# Residue replacements in a minibinder against SsrA-binding protein

The target was SsrA-binding protein from the PVC group.

Target sequence: MADILNNSKARRDYHILDTFEAGIVLHGTEVKALRAGRGQLSDSFARVENEEVWLYNTHIDEYTFGNIQNHQPKAPRKLLLHKSEIRKLFDLASVKGNAIVPLSFYWKNGKVKVSLGVGKGKVEFDKREDIKKRDSDREIKRATMHHAKGK

Starting binder sequence: GKIIRVFRNEAGRPVIYIDENGQAHLPKEFSDEVDQRKDKNGRPLWDLYYSLQQDDATPASVRRFVAALDQ

A model of the two together, with the target as the first chain:
């Protein structure tokens, strides 16, 4: 099995509490684009709606045939999970501070699969919160710069 | 979206609808059965249904799923 897309931002921003394997409903042009690795998960999230799970803000590049029969790159996409898993996701996501985020897309048995994580946000690492809370505190900047310099 | 093709079981009931984008839809009346049941070989019906949900769904694969559900 090989990864197609990975969401390192989600793993930085969340403590991952649980993971689920999900199917995903895709158009053929989306599958072809993913075979070339052309997509992004960094701002993606999922929601439980009417006992279904929907993936939002996932970008899958247009396939380069270049006509109007292509897919919409950021279209919402239905995820396929067992009903018991959907109920568990709903319960976990109902906890304040929890979100459902895609961790990766990968190939399994010739089909695209999604690794979903339920994550609790890392409040103390939120850069917007750091800026708001700081009246010129260089300690926060140093900690943030330390992680950035590690790149 | 707009339905362009219907696959029916032996009793004549619709089991898979194909929309204008080529996506396969399962009527809600079968969702619990597909979620929980296995075919004669012990294979979850869920796996057969899931395989229809990307562009590789062929008439043969749809008919195989419909036949498995009829078991």
């Amino acid at each position: 099995m090989a990864d197609i897309l990975n969401n390192s931002k989600a793993r930085r921003d969340y403590h991952i509490l649980d993971t689920f394997e999900a199917g995903i409903v895709l158009h053929g042009t989306e599958v072809k684009a993913l075979r070339a690795g052309r997509g992004q998960l960094s701002d993606s999230f999922a929601r439980v709606e009417n006992e279904e799970v929907w993936l939002y803000n996932t970008h899958i590049d247009e396939y380069t045939f270049g006509n109007i029969q292509n897919h919409q790159p950021k279209a919402p996409r239905k995820l396929l999970l067992h009903k018991s898993e959907i109920r568990k996701l709903f319960d976990l996501a109902s906890v304040k501070g929890n979100a459902i985020v895609p961790l990766s897309f990968y190939w399994k048995n010739g089909k695209v699969k999604v690794s979903l994580g339920v994550g609790k946000g890392k409040v103390e690492f939120d850069k917007r919160e750091d800026i708001k809370k700081r009246d010129s505190d260089r300690e926060i900047k140093r900690a943030t710069m330390h992680h950035a310099k590690g790149k | 979206g707009k339905i362009i093709r219907v696959f029916r079981n032996e009793a004549g009931r619709p089991v898979i609808y194909i929309d204008e984008n080529g996506q396969a839809h399962l009527p809600k009346e079968f969702s619990d059965e597909v979620d929980q049941r296995k075919d004669k070989n012990g294979r979850p019906l869920w796996d057969l249904y899931y395989s229809l949900q990307q562009d590789d769904a062929t008439p043969a694969s749809v008919r195989r799923f419909v036949a498995a559900l009829d078991q």

All structures and binding outcomes were computational predictions, and none was measured experimentally.

## 1. Pro27→Phe/Trp46→His/Gln54→Ser

In the starting binder, Trp46 in helix 2 lay against target Leu80, Leu81 and His82. Loop residue Gln54 hydrogen-bonded to the target backbone at Ile24 and Val112, while Pro27 had no lasting contact. The variant was a far poorer predicted binder and could not be placed reliably on the target. Lost packing or hydrogen bonding may have been responsible.

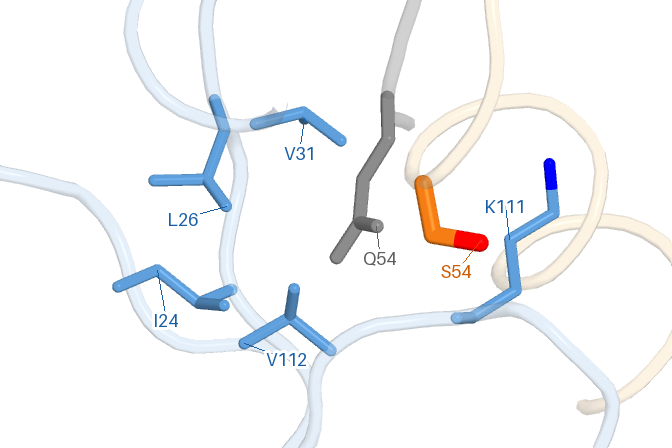
Gln54→Ser overlaid on the earlier pose near target Ile24, Leu26 and Val112, with the old side chain gray, the new one orange and target residues blue. Dashes in these pictures mark polar contacts in a single prediction; the text counts only contacts that most of the models share.

## 2. Asp35→Lys/Tyr50→Leu/Gln54→Met

Asp35 in helix 1 hydrogen-bonded to target His82 and Lys83, Tyr50 in helix 2 contacted target Gly23, Leu80, Lys111 and Lys113, and Gln54 bonded to the target backbone. The replacements were predicted to be severely damaging, and no dependable complex emerged. Lysine may have been repelled by target Lys83, and methionine lacks glutamine's hydrogen-bonding amide.

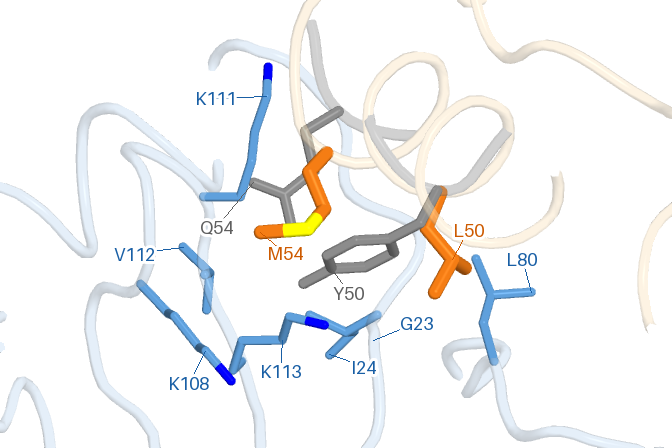
Tyr50→Leu/Gln54→Met overlaid on the earlier pose near target Ile24, Lys111 and Val112.

## 3. Ser31→Thr/Gln54→Lys

Ser31 in helix 1 only grazed target Lys83, whereas Gln54 supplemented its hydrogen bonds by resting against target Leu26 and Val112. Predicted binding was much poorer, with the binder's position uncertain. Since serine to threonine is a modest change, losing the Gln54 amide was the likelier cause.

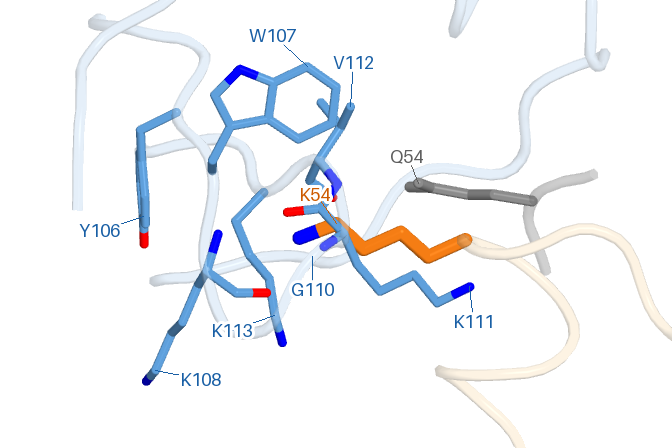
Gln54→Lys overlaid on the earlier pose near target Trp107, Lys111 and Val112.

## 4. Trp46→Arg

The binder's Trp46 ring covered target Leu80, Leu81 and His82. This single replacement was predicted to be highly damaging and left no credible binding arrangement. A flexible, charged side chain was probably a poor substitute for a broad ring on this largely nonpolar patch.

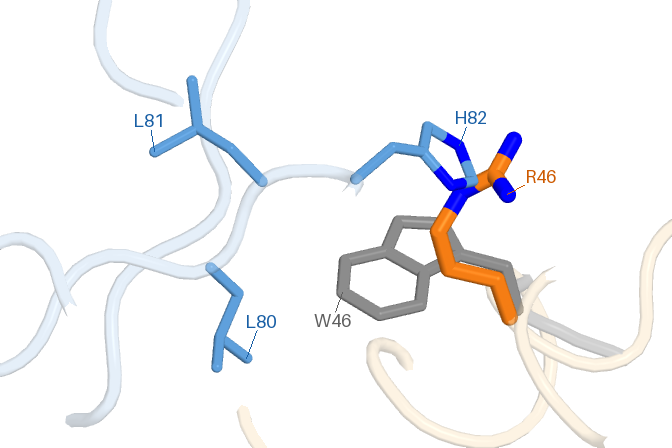
Trp46→Arg overlaid on the earlier pose near target Leu80, Leu81 and His82.

## 5. Asp35→Thr/Tyr50→Ala/Asp55→Met

Asp35 engaged target His82 and Lys83, Tyr50 hydrogen-bonded to the backbone of target Val112, and loop residue Asp55 touched target Gly28. The variant was a much poorer predicted binder, so the starting sequence remained the working design. No reliable interface was modelled, possibly because several contact points were disturbed together.

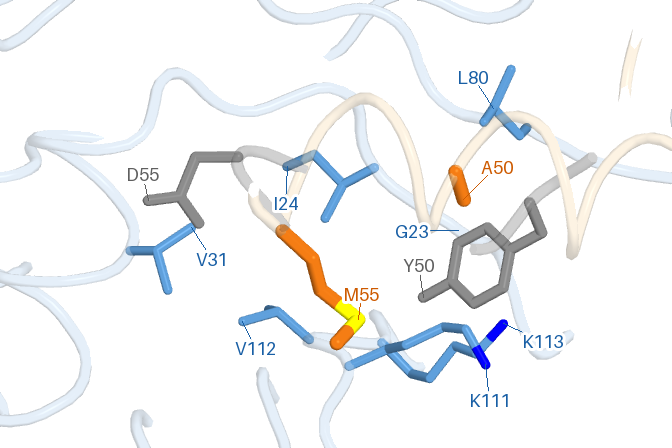
Tyr50→Ala/Asp55→Met with target Gly23, Val31, Leu80 and Lys111.

## 6. Tyr50→Glu

Tyr50 held an uncharged ring against target Gly23, Leu80, Lys111 and Lys113. Its replacement was predicted to be strongly advantageous, and the variant became the working design. Glu50 gave up the ring's packing and the hydrogen bond to target Val112 but formed salt bridges with both lysines. Matching their positive charge was apparently worth more than covering them.

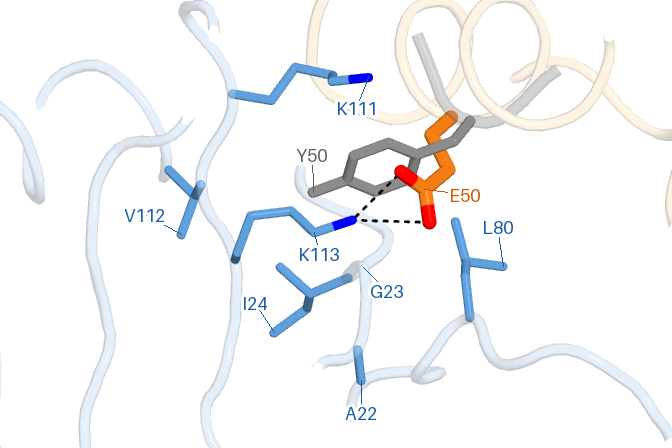
Tyr50→Glu with target Gly23, Leu80, Lys111 and Lys113.

## 7. Trp46→Phe

Trp46 still rested on target Leu80, Leu81 and His82. Phenylalanine was predicted to be tolerated, with essentially unchanged binding, and was not carried forward. It reached the same residues, while binder Asp35 gained contact with target Lys83 and binder Glu50 with target Leu80. A smaller aromatic side chain seemed sufficient.

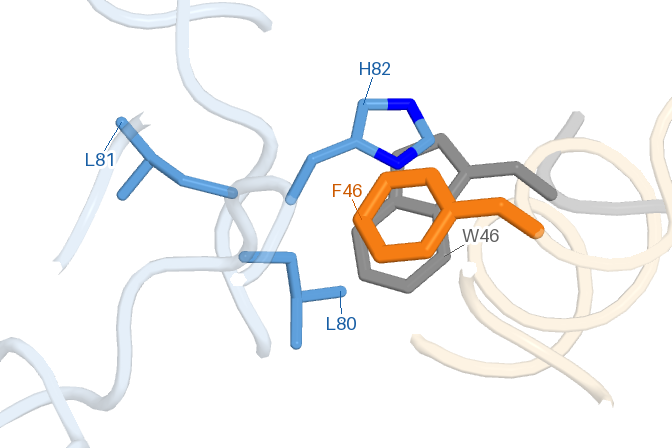
Trp46→Phe with target Leu80, Leu81 and His82.

## 8. Gln23→Leu/Ser31→Tyr/Tyr49→Ile

In the working design, Gln23 in strand 3 hydrogen-bonded to target His27 and Ser31 to target Lys83, while Tyr49 in helix 2 skimmed target Leu80. The combination was a far poorer predicted binder. Leu23 lay against target Val25 and His27, Tyr31 met target Leu80, and binder Lys28 bonded to the backbone of target Asn50. These gains probably failed to offset the hydrogen bonds lost at binder positions 23, 31 and, indirectly, 35.

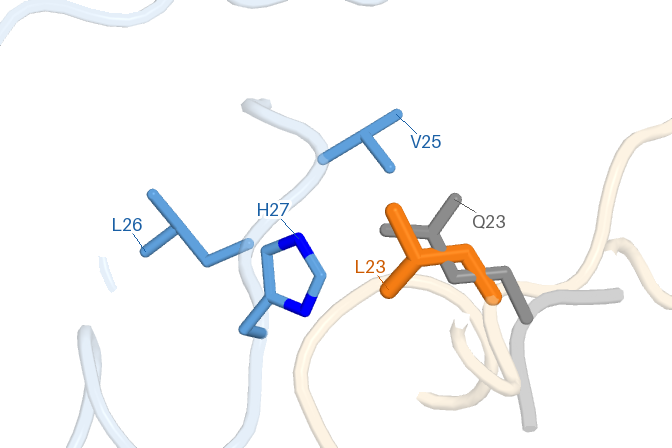
Gln23→Leu with target Val25, Leu26 and His27.

## 9. Ser31→Ala/Glu50→Leu/Gln54→Lys

Ser31 bonded to target Lys83, Glu50 paired with target Lys111 and Lys113, and Gln54 held the adjacent target backbone. The replacements were predicted to be very damaging, and the binding mode was unresolved. Removing a negative charge while adding a positive one plausibly clashed with this lysine-rich surface.

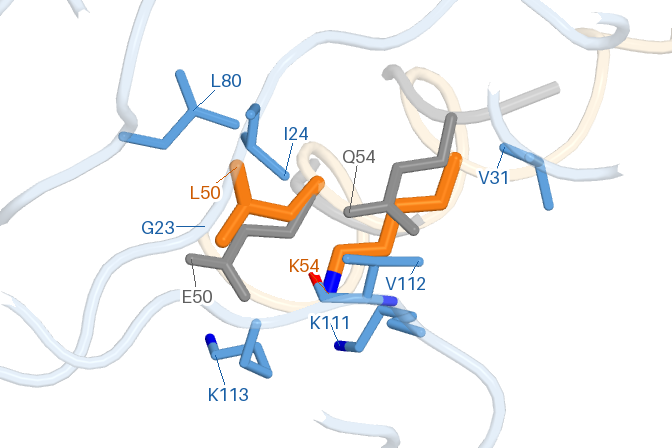
Glu50→Leu/Gln54→Lys overlaid on the earlier pose near target Lys111, Val112 and Lys113.

## 10. Asp35→Trp

Asp35 hydrogen-bonded to target His82 and the backbone of target Lys83. Tryptophan made a poorer predicted binder. It touched His82 without those bonds, and binder Ser31 and Asp32 lost their polar links to Lys83, although binder Glu29 now reached that residue. Binder Arg43 also approached the like-charged target Lys111. The bulky ring appeared to disrupt the polar network along helix 1.

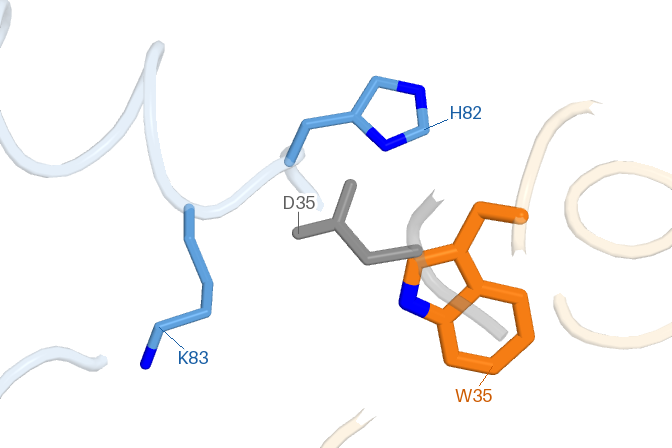
Asp35→Trp with target His82 and Lys83.

## 11. Asn21→Asp/Trp46→Met

Loop residue Asn21 leaned on target His27, and Trp46 spanned target Leu80, Leu81 and His82. The pair was predicted to be damaging. Asp21 scarcely reached His27, and Met46 retained only His82. Losing both leucine contacts was a plausible cause, although the replacements were not tested separately.

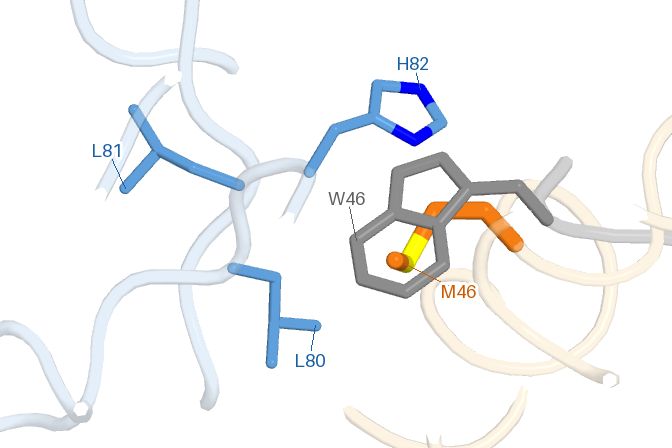
Trp46→Met with target Leu80, Leu81 and His82.

## 12. Gln23→Phe/Glu50→Ala

Gln23 supplied a hydrogen bond to target His27, and Glu50 the salt bridges to target Lys111 and Lys113. This variant was a much poorer predicted binder, with no trustworthy placement. Neither new side chain could make those polar interactions, which probably contributed.

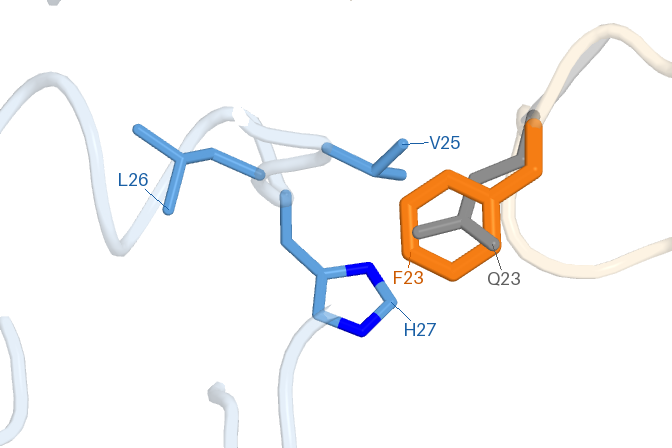
Gln23→Phe overlaid on the earlier pose near target Val25, Leu26 and His27.

## 13. Asn21→Asp/Trp46→Phe/Asp55→Gly

Asn21 touched target His27, Trp46 covered target Leu80 to His82, and Asp55 brushed target Leu26 and Gly28. Together the replacements were predicted to be advantageous, and all three entered the working design. Each new residue kept its predecessor's contacts, while binder Asp35 and Glu50 added packing against target Lys83 and Leu80, respectively. Phe46 alone had produced the same additions without benefit, so the contacts did not explain the gain.

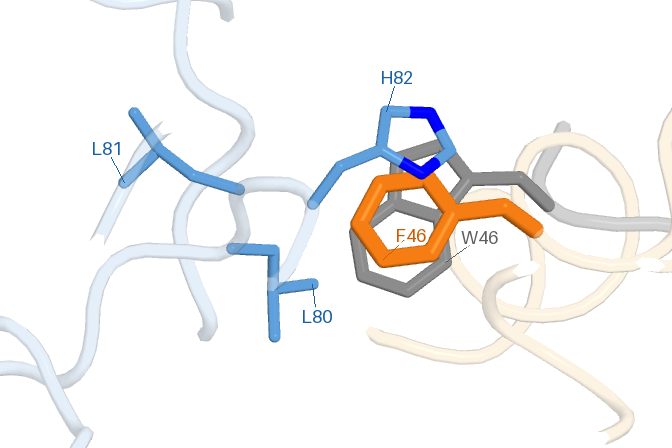
Trp46→Phe beside target Leu80, Leu81 and His82.

## 14. Gln23→Ile/Asp35→Glu

Gln23 hydrogen-bonded to target His27, and Asp35 to target His82 and Lys83. The variant was a far poorer predicted binder. Ile23 contacted target Val25 and His27 without a hydrogen bond, and Glu35 kept most contacts but lost the bond from its own backbone to His82. Either loss may have outweighed a salt bridge gained between binder Asp56 and target Lys111.

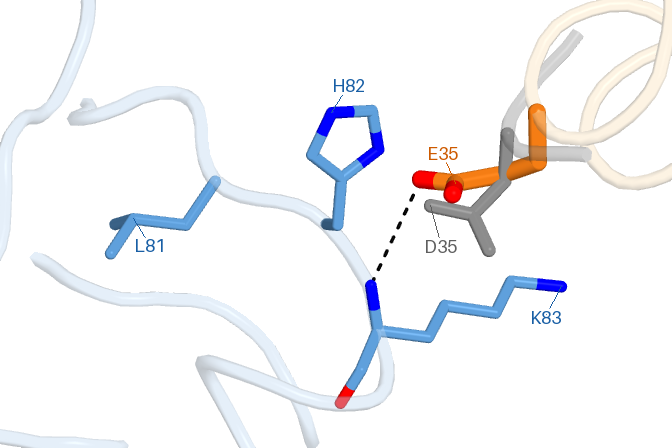
Asp35→Glu with target Leu81, His82 and Lys83.

## 15. Asp35→Glu/Phe46→Glu/Glu50→Tyr

Asp35 and Phe46 together engaged target Leu80 to Lys83, while Glu50 paired with target Lys111 and Lys113 and bonded to the backbone of target Gly23. Severe damage to binding was predicted, and the complex could not be modelled with confidence. The likely causes included a charge on the leucine patch and reversal of the favorable replacement at position 50.

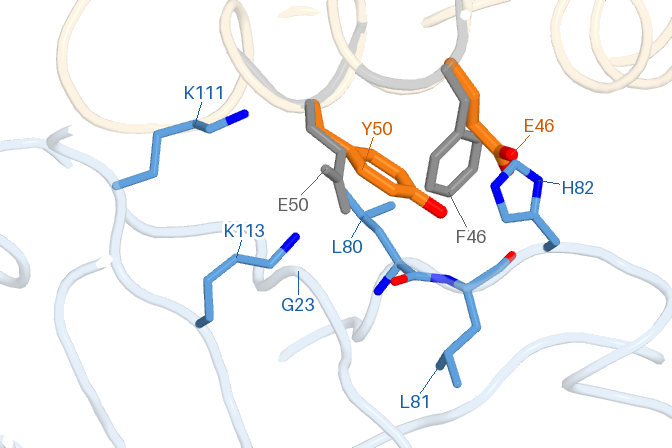
Phe46→Glu/Glu50→Tyr overlaid on the earlier pose near target Leu80, His82, Lys111 and Lys113.

## 16. Gln23→Val/Asp32→His/Ser51→Arg

Gln23 bonded to target His27, Asp32 in helix 1 formed a salt bridge with target Lys83, and Ser51 in helix 2 lightly touched target Lys111. Predicted binding was much poorer, and no clear orientation emerged. Lost polar contacts and a positive charge near Lys111 could each have contributed.

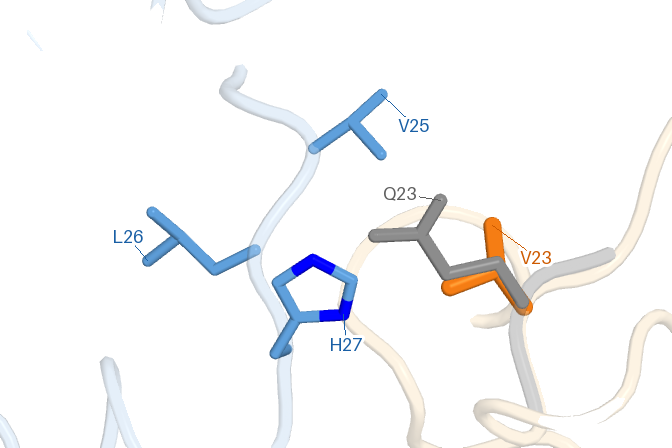
Gln23→Val overlaid on the earlier pose near target Val25, Leu26 and His27.

## 17. Asp32→Glu/Asp47→Glu/Gln54→Gly

Asp32 paired with target Lys83, Asp47 in helix 2 grazed target Lys111, and Gln54 bonded to the target backbone at Ile24 and Val112. The set was predicted to be highly damaging, leaving the interface undefined. Both acidic replacements preserved charge, making removal of the glutamine side chain the likelier, though unproven, cause.

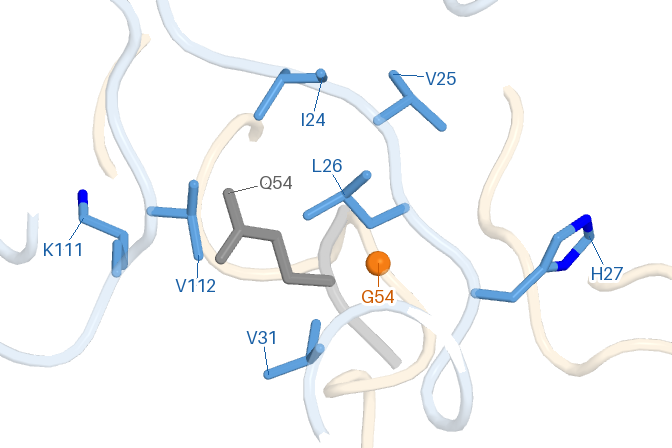
Gln54→Gly overlaid on the earlier pose near target Ile24, Leu26 and Val112.

## 18. Gln23→Arg/Pro27→Tyr

Gln23 lay against target His27 and hydrogen-bonded to it, whereas loop residue Pro27 had no consistent target partner. The variant was a better predicted binder and became the working design. Arg23 kept both interactions, and Tyr27 made no persistent contact. Binder Asp47 gained a hydrogen bond from its backbone to target Lys111, while binder Asp21 lost its packing against His27. The new bond may have helped, but neither replacement could be credited alone.

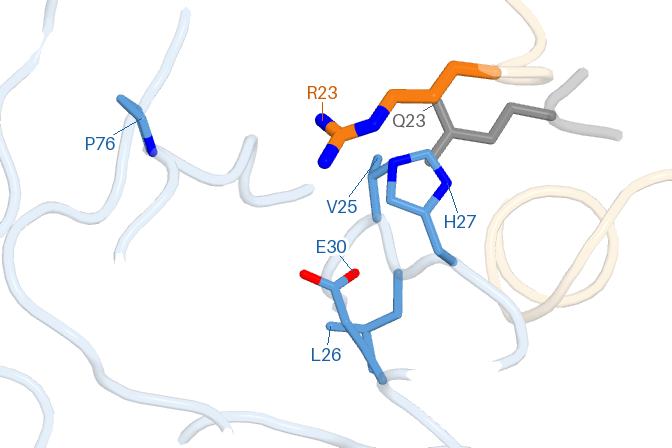
Gln23→Arg with target Val25, His27 and Glu30.

## 19. Phe46→Leu

Phe46 sat against target Leu80, Leu81 and His82. Leucine was predicted to be damaging and was not adopted. It no longer reached Leu80, binder Asp35 lost its packing against His82, and binder Arg43 came near the positively charged target Lys111. As with methionine, a nonpolar side chain without a ring seemed unable to cover the whole patch.

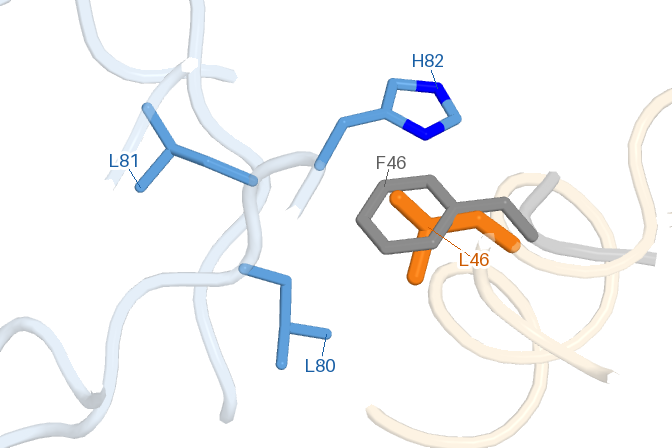
Phe46→Leu with target Leu80, Leu81 and His82.

## Final design and target preferences

The best design was variant 18, a far better predicted binder than the start, with a confidently modelled interface. It carried Asn21→Asp/Gln23→Arg/Pro27→Tyr/Trp46→Phe/Tyr50→Glu/Asp55→Gly.

Final binder sequence: GKIIRVFRNEAGRPVIYIDEDGRAHLYKEFSDEVDQRKDKNGRPLFDLYESLQQGDATPASVRRFVAALDQ

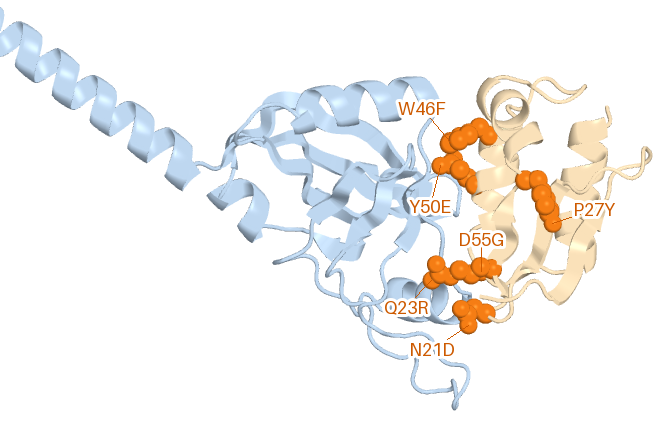
The whole final complex, with the target pale blue, the binder pale orange and side chains that differ from the start as orange spheres.

The predictions most clearly favored glutamate at binder position 50, facing target Lys111 and Lys113, and phenylalanine or tryptophan at position 46, covering target Leu80, Leu81 and His82. They also favored a short aspartate at position 35 for hydrogen bonds to target His82 and Lys83, supported by binder Ser31 and Asp32.

Evidence from combined replacements pointed to keeping glutamine at position 54, bonded to the target backbone at Ile24 and Val112, and a hydrogen-bonding arginine or glutamine at position 23, beside target His27. In the final model, binder Gln53 and Gly55 also made backbone hydrogen bonds with target Leu26.

The predictions disfavored charged or aliphatic residues at position 46 and bulk at position 35. Less directly, they argued against nonpolar residues at positions 23 and 50, and against added positive charge facing the target's lysines.